Nanobody variants against an IPExxxVDY family protein from Bacteroidota

Target, the IPExxxVDY family protein: MKKKVHKLVSEPNEQFSLIGIVTHENDYRLSWAFNQNLRFEFTKAESLCIEQPKLEENPVFSVFRFDDEECFIQYQLISNKSENGFLIPELKNIDFILKISGEVTDPSFKELVLKIKKMEYVSTAFKIDDLSTKALKNLIF

Starting nanobody, numbered sequentially rather than by an antibody scheme: QLQLVESGGGLVQAGGSMRLSCAASRNIIDYAVGWHRQAPGKQRELVAKIRSSRTKYADSVKGRFTISRDNTKNTVYLQMNSLKVEDTAVYYCAAPLSPISPRYWGQGTQVTVSS

Structure prediction before any mutation:
Amino acid sequence: MKKKVHKLVSEPNEQFSLIGIVTHENDYRLSWAFNQNLRFEFTKAESLCIEQPKLEENPVFSVFRFDDEECFIQYQLISNKSENGFLIPELKNIDFILKISGEVTDPSFKELVLKIKKMEYVSTAFKIDDLSTKALKNLIF
Amino acid sequence: QLQLVESGGGLVQAGGSMRLSCAASRNIIDYAVGWHRQAPGKQRELVAKIRSSRTKYADSVKGRFTISRDNTKNTVYLQMNSLKVEDTAVYYCAAPLSPISPRYWGQGTQVTVSS
Repeated sequence: MKKKVHKLVSEPNEQFSLIGIVTHENDYRLSWAFNQNLRFEFTKAESLCIEQPKLEENPVFSVFRFDDEECFIQYQLISNKSENGFLIPELKNIDFILKISGEVTDPSFKELVLKIKKMEYVSTAFKIDDLSTKALKNLIF
Repeated sequence: QLQLVESGGGLVQAGGSMRLSCAASRNIIDYAVGWHRQAPGKQRELVAKIRSSRTKYADSVKGRFTISRDNTKNTVYLQMNSLKVEDTAVYYCAAPLSPISPRYWGQGTQVTVSS
């Protein structure tokens, strides 16, 4: 049996929410669109490398990060697809995951989803619910 | 629409204390509320912010300023101690929810610290 080693194992952040994003654009174009249309300040952060001992190369997923210090909220735009795998395999149709850490009110979250849906280059966006415990652990880093 | 009214400013001697109030027109328990200041010829800067139980301060005011809130009065306070001449500015409060929410500023309250 093959065991997946996850270097970023830690307790889940109980205060994070997830938005799935479907787009034809790459990570740089999408992050730029957030910055231009929604006044985010995404910058490239260290990519997430998931150790997969049986793969010839560990899959790598891009990360863009914006710390909204005024609101005490952190945003991470994370690719779900790489050349050799998915970060969250149960979400094969999702290109990017927006991870939101901090206290976000339900109305603010819903407004954000609607604004993302209206962005040029975004096909759709929606709240991600009901992920497996394994999937959630891949988002803790 | 949320309205914020700053009060409590004025003239104070260096080393003195002053308390600013930011009164909101409605419940702000879920908001991140911050005090900002703008000295003549400078850009507006964040001084202190509070959300739930979390606070953060600019390095220049740590240990001297304390932000607090009274949710029963929909009011956020900035207690300013050991005031310095460089604390002279117009102080504004703001209560954003997110980067995409409208940002509202009041007229501010002047704080002048004399030597």

Every structure and outcome here is a computer prediction, and none is a laboratory measurement.

What happens when the starting nanobody receives S101A in its CDR3 loop?

Prediction: The replacement is expected to leave binding about the same. Alanine removes the serine hydroxyl, but neither version settles into a reliable position on the target, so there are no contacts to compare. The starting sequence remains the working design, on which each variant is built.

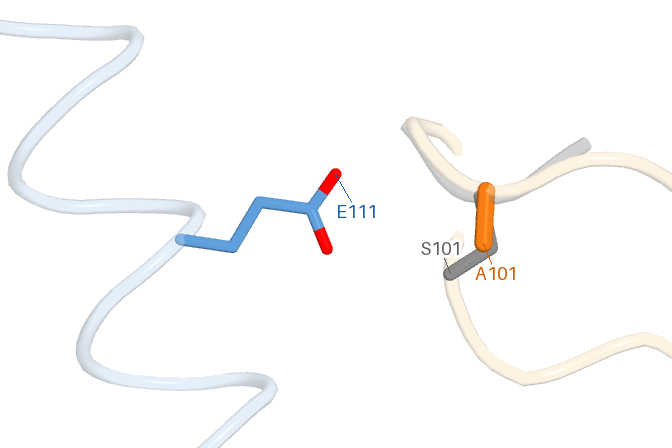
S101A is shown with target E111, with the old side chain in gray, the new one in orange and the target in blue. Each close-up shows one of several predicted models, with close polar atoms joined by dashes; a bond that most other predictions lack is treated as absent in the text.

How does P99W, also in CDR3, affect the design?

Prediction: It is predicted to impair binding, and proline stays. Tryptophan puts a large aromatic group in place of a compact, rigid ring. Bulk may be the difficulty, although the placement of both versions is too uncertain to tell.

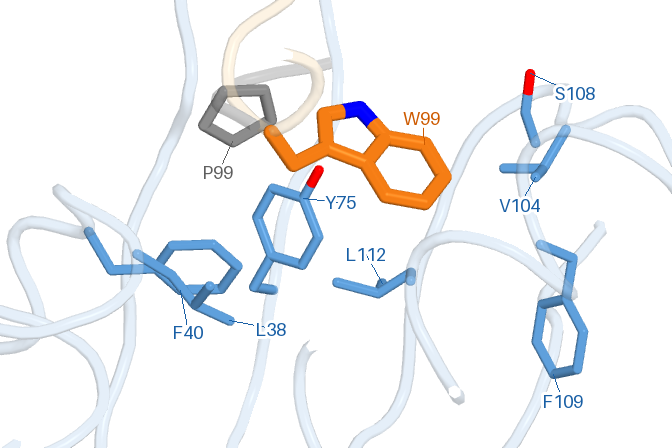
P99W is shown with target residues including L38, F40, Y75 and L112.

What does I100K do at the next CDR3 position?

Prediction: Modelled binding is impaired, so isoleucine is kept. The replacement trades a branched hydrocarbon for a flexible, positively charged chain. The position may prefer a nonpolar residue, but there is no dependable complex to confirm this.

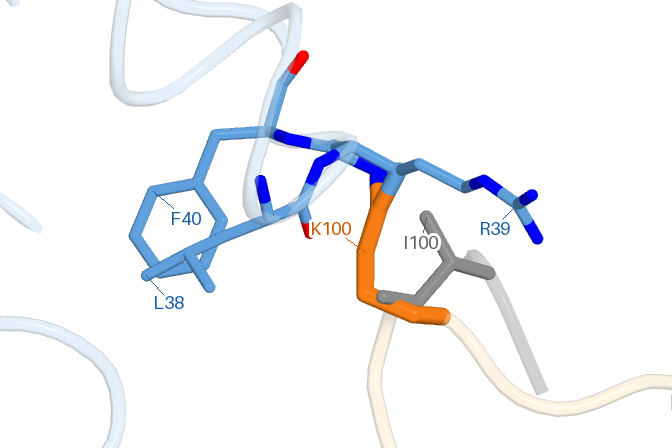
I100K is shown with target L38, R39 and F40, with the old binder laid onto the new pose.

In CDR2, what follows from R54G?

Prediction: This variant is expected to impair binding and is set aside. Glycine removes the entire charged side chain and gives the backbone more freedom. Either could matter, and the docking is too uncertain to separate them.

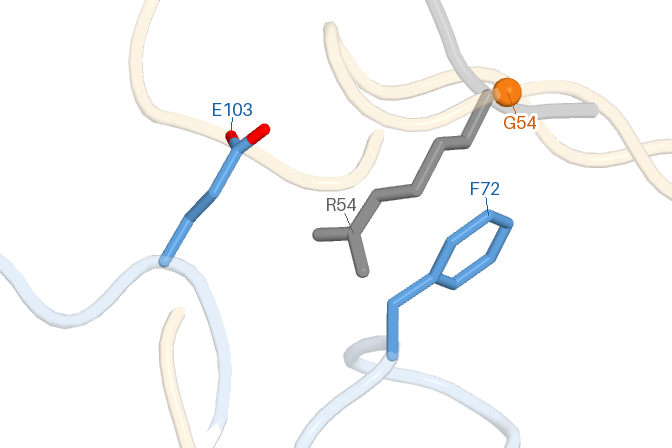
R54G appears with target F72 and E103.

What if the same position takes R54Q?

Prediction: Computed binding is essentially unchanged, and the working design keeps arginine. There is still no trustworthy pose. Since neutral glutamine is tolerated where glycine is not, having a substantial side chain here may matter more than having a positive charge.

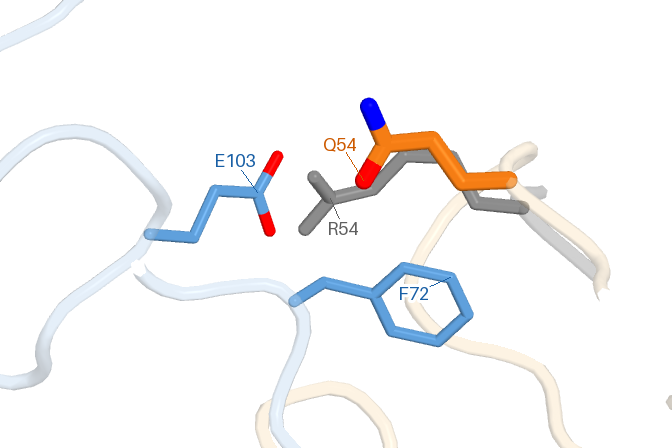
R54Q appears with target F72 and E103.

How does the nanobody respond to P96K, near the start of CDR3?

Prediction: The replacement is predicted to improve binding greatly, and it enters the working design. The nanobody now takes a well-defined position, with its K96 lying against E70 and C71 in a helical stretch of the target. A positive side chain plausibly suits the target's acidic run of D68, E69 and E70, although the lysine forms no salt bridge here. Removing proline may also let CDR3 adopt a more suitable shape.

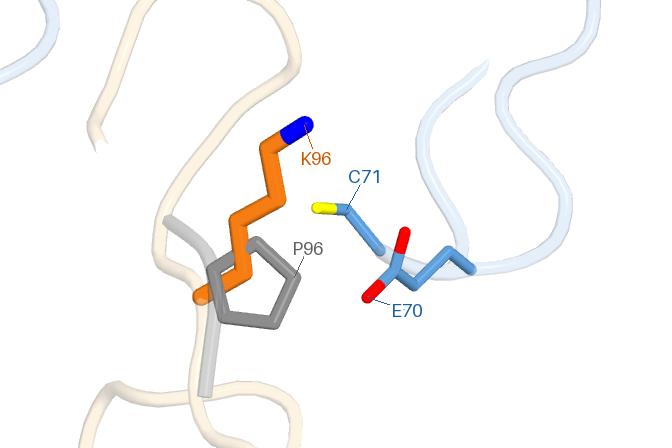
P96K is drawn with target E70 and C71.

With K96 in place, what is the effect of S98T in CDR3?

Prediction: It severely impairs predicted binding, so serine stays. The binder's S98 only grazes target D68, C71 and Y75, yet with threonine the complex loses its well-defined arrangement. The extra methyl group may disturb the loop, but such light contacts do not explain so large an effect.

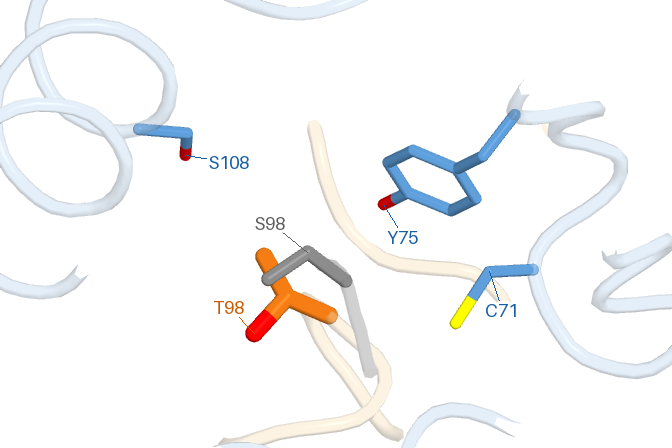
S98T is drawn with target C71, Y75 and S108.

What comes of K56Y in CDR2?

Prediction: Binding is expected to be impaired, and lysine is retained. The binder's K56 forms a salt bridge with target E69 and rests against target F72. Tyrosine preserves the F72 contact but cannot supply the charge pair, and a hydrogen bond from binder R51 to the backbone of target E103 also disappears. Lysine seems to fit because it offers both a hydrocarbon stem for the ring and a charged tip for the acid.

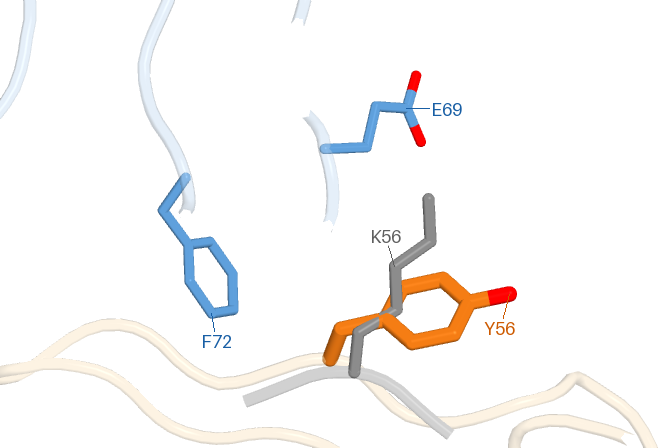
A close-up shows K56Y with target E69 and F72.

How does R103T, toward the end of CDR3, fare?

Prediction: It is computed to impair binding and is not carried forward. The binder's R103 makes a salt bridge with target E70, whereas the threonine variant cannot be placed reliably. A short, neutral side chain presumably lacks both the reach and the charge to hold that glutamate.

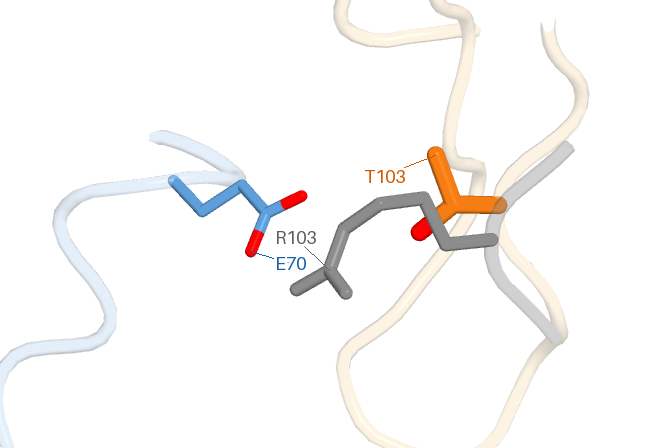
A close-up shows R103T with target E70.

What does the CDR3 replacement S101F do?

Prediction: Modelled binding improves by a large margin, and F101 joins K96 in the working design. Serine only brushes target E111, while phenylalanine lies against both S108 and E111 on a target helix. Elsewhere, binder K49 gains a contact with target E69. The broad ring probably covers helix surface that a small residue cannot reach, which would fit the earlier lack of effect from alanine.

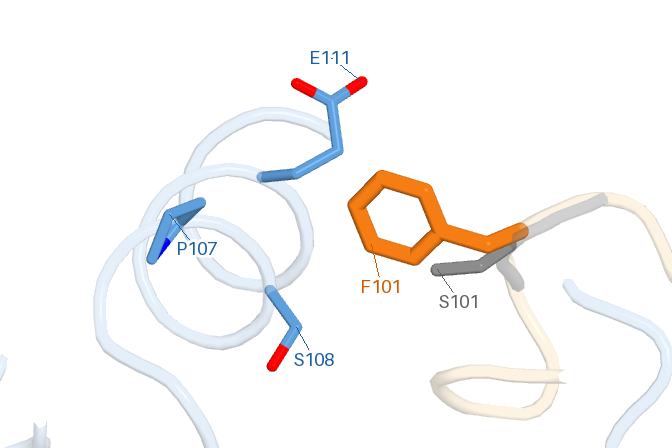
S101F is shown with target P107, S108 and E111.

What is the result of P99V in the same loop?

Prediction: This replacement is predicted to improve binding, and the working design adopts it. Proline sits against target F40, F66, D68 and Y75. Valine keeps the aromatic neighbors and makes a hydrogen bond from its backbone to D68, while binder K49 stops packing against target E69. Unlike proline, valine has a backbone NH to donate, and it is still compact and nonpolar. The gain may come from that bond, a better fit among the rings or a less constrained loop.

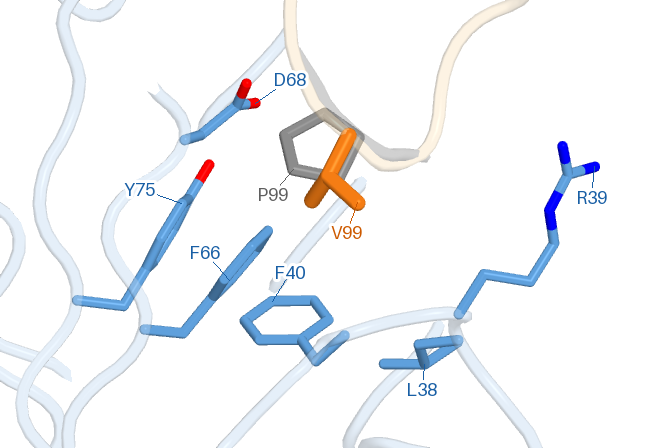
P99V is shown with target residues including F40, F66, D68 and Y75.

How does the working design take R103Y?

Prediction: Expected binding is impaired, so arginine remains. Tyrosine reaches target E70, touching it and donating a hydrogen bond, but the salt bridge is gone and binder K96 loses its own contact with E70. A neutral hydrogen bond appears to be an inadequate substitute for the charge pair.

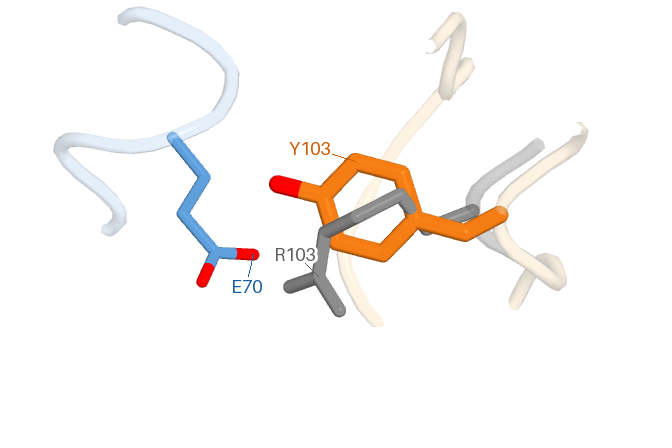
R103Y appears with target E70.

What does S98T do now that CDR3 carries V99 and F101?

Prediction: Computed binding stays about level, and serine is kept. The serine's glancing contacts with target D68, C71, I73 and Y75 give way to firmer packing of threonine against I73, while the backbone hydrogen bond from binder V99 to target D68 is lost. These changes may offset each other. The same replacement is very costly in the earlier loop, so its effect evidently depends on the neighboring residues.

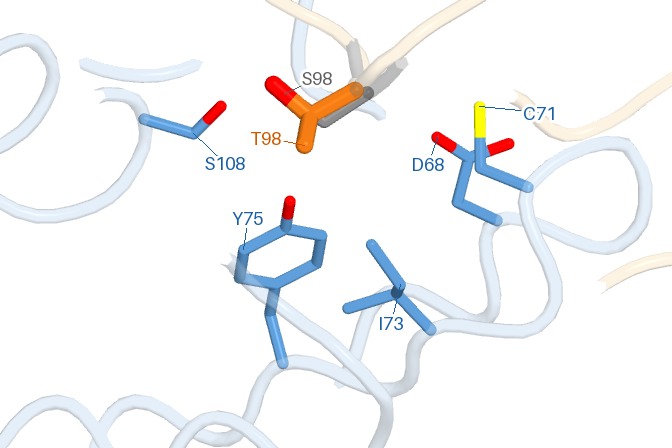
S98T appears with target D68, C71, I73, Y75 and S108.

What happens with V99Y in CDR3?

Prediction: The variant is predicted to impair binding, and valine stays. Tyrosine retains the contacts with target F40, F66 and Y75 and the backbone hydrogen bond to D68. It adds packing against target R39 and D68, plus a hydrogen bond to the R39 backbone, so the contacts alone do not explain the decline. Together with the earlier tryptophan result, this suggests that a large aromatic side chain fits the site less comfortably than a compact one.

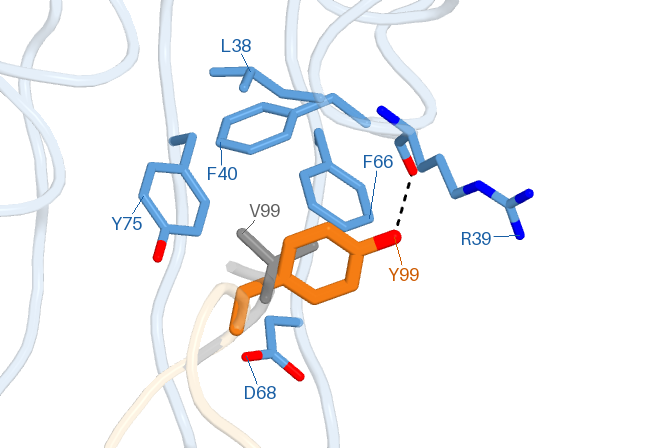
V99Y is drawn with target residues including R39, F40, F66, D68 and Y75.

How does R103N compare with the working design?

Prediction: It impairs modelled binding and is dropped. Asparagine offers target E70 a hydrogen bond in place of arginine's salt bridge. Binder K96 now forms its own salt bridge with E70, but binder V99 loses its backbone bond to target D68. Threonine, tyrosine and asparagine all fall short, which points to a preference for a long, positive side chain at position 103.

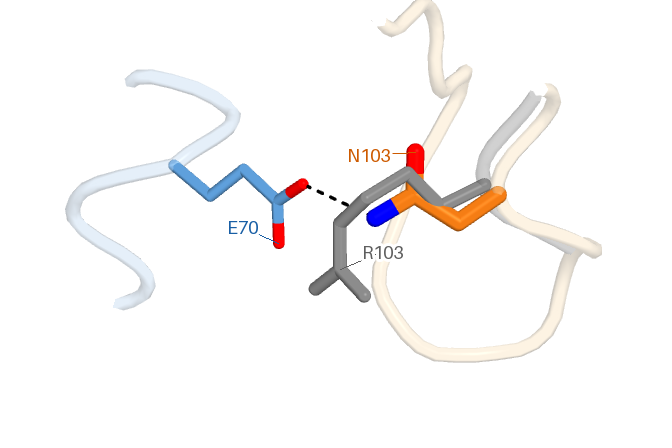
R103N is drawn with target E70.

In CDR1, what is the effect of A32K?

Prediction: Binding is computed to be impaired, so alanine is retained. The binder's A32 rests against target C71. Lysine extends that contact to target E70 and F72 and forms a salt bridge with E70. Binder R51 also gains a contact with target I73, while the bond from the V99 backbone to target D68 disappears. The longer chain may shift the surrounding loops at a cost that the new salt bridge does not repay.

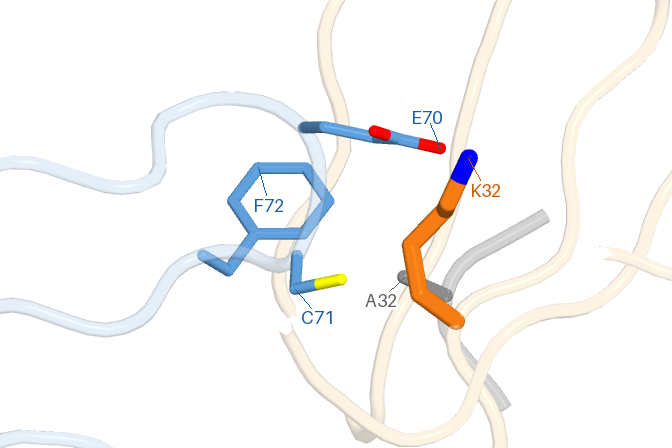
A close-up shows A32K with target E70, C71 and F72.

What about A32H at that position?

Prediction: Histidine is expected to impair binding sharply, and alanine again stays. Where alanine's methyl group meets target C71, the variant has a ring to accommodate, and no credible binding arrangement emerges. Both results at position 32 suggest limited space, in which flexible lysine can bend aside more easily than rigid histidine.

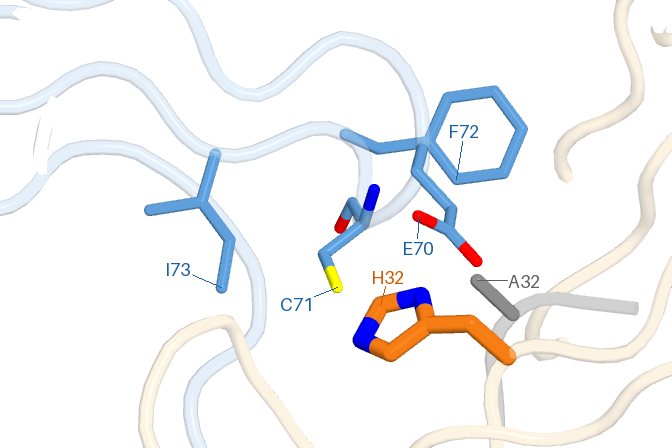
A close-up shows A32H with target E70, C71, F72 and I73.

What does F101Y change in CDR3?

Prediction: Modelled binding is much the same, and the working design keeps phenylalanine. Either ring lies against target S108 and E111, so the added hydroxyl brings no evident benefit. The backbone hydrogen bond from binder V99 to target D68 is lost without a clear penalty, which cautions against crediting that bond alone for valine's advantage.

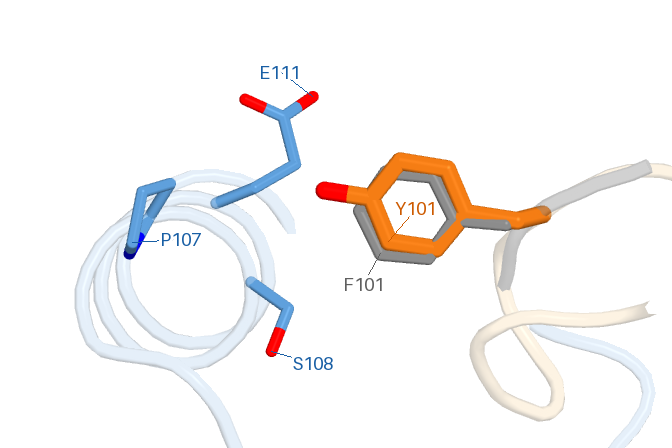
F101Y is shown with target P107, S108 and E111.

The best design overall is P96K+P99V+S101F, which has a confidently modelled interface and is predicted to bind far better than the starting nanobody: QLQLVESGGGLVQAGGSMRLSCAASRNIIDYAVGWHRQAPGKQRELVAKIRSSRTKYADSVKGRFTISRDNTKNTVYLQMNSLKVEDTAVYYCAAKLSVIFPRYWGQGTQVTVSS

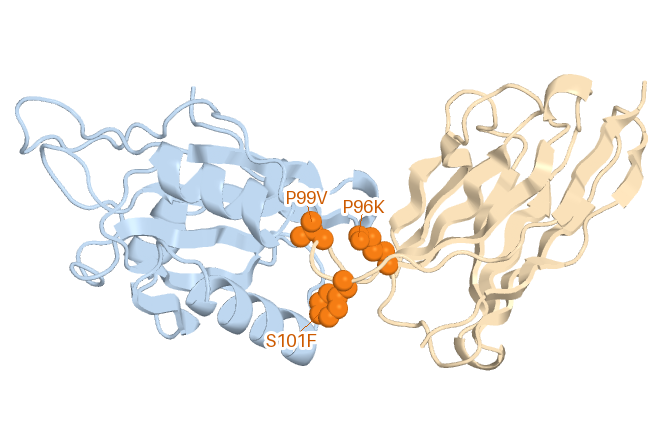
The whole final complex is shown with the target in pale blue, the binder in pale orange and the side chains that differ from the start as orange spheres.

Against this target, the predictions favor long, positive side chains around the acidic E69 and E70. Binder K56 pairs with E69 and binder R103 with E70, and every neutral replacement tried at those positions impairs predicted binding. Binder K96 lies against target E70 and C71. In CDR2, K49 and R51 make hydrogen bonds to the target backbone at E69 and C71, respectively, and join R54 and K56 around target F72. Neither K49 nor R51 is varied, so their importance is inferred from contacts alone.

The predictions also favor a nonpolar stretch of CDR3 with each side chain sized to its site. That means compact valine at 99 against target F40, F66 and Y75, isoleucine at 100 against target E111, L112 and K115, and phenylalanine or tyrosine at 101 against target S108 and E111. Alanine is preferred at binder position 32, and serine is the safer choice at 98. The modelled results argue against large rings at 99, lysine at 100, glycine at 54 and bulk at 32, even where a larger residue adds contacts.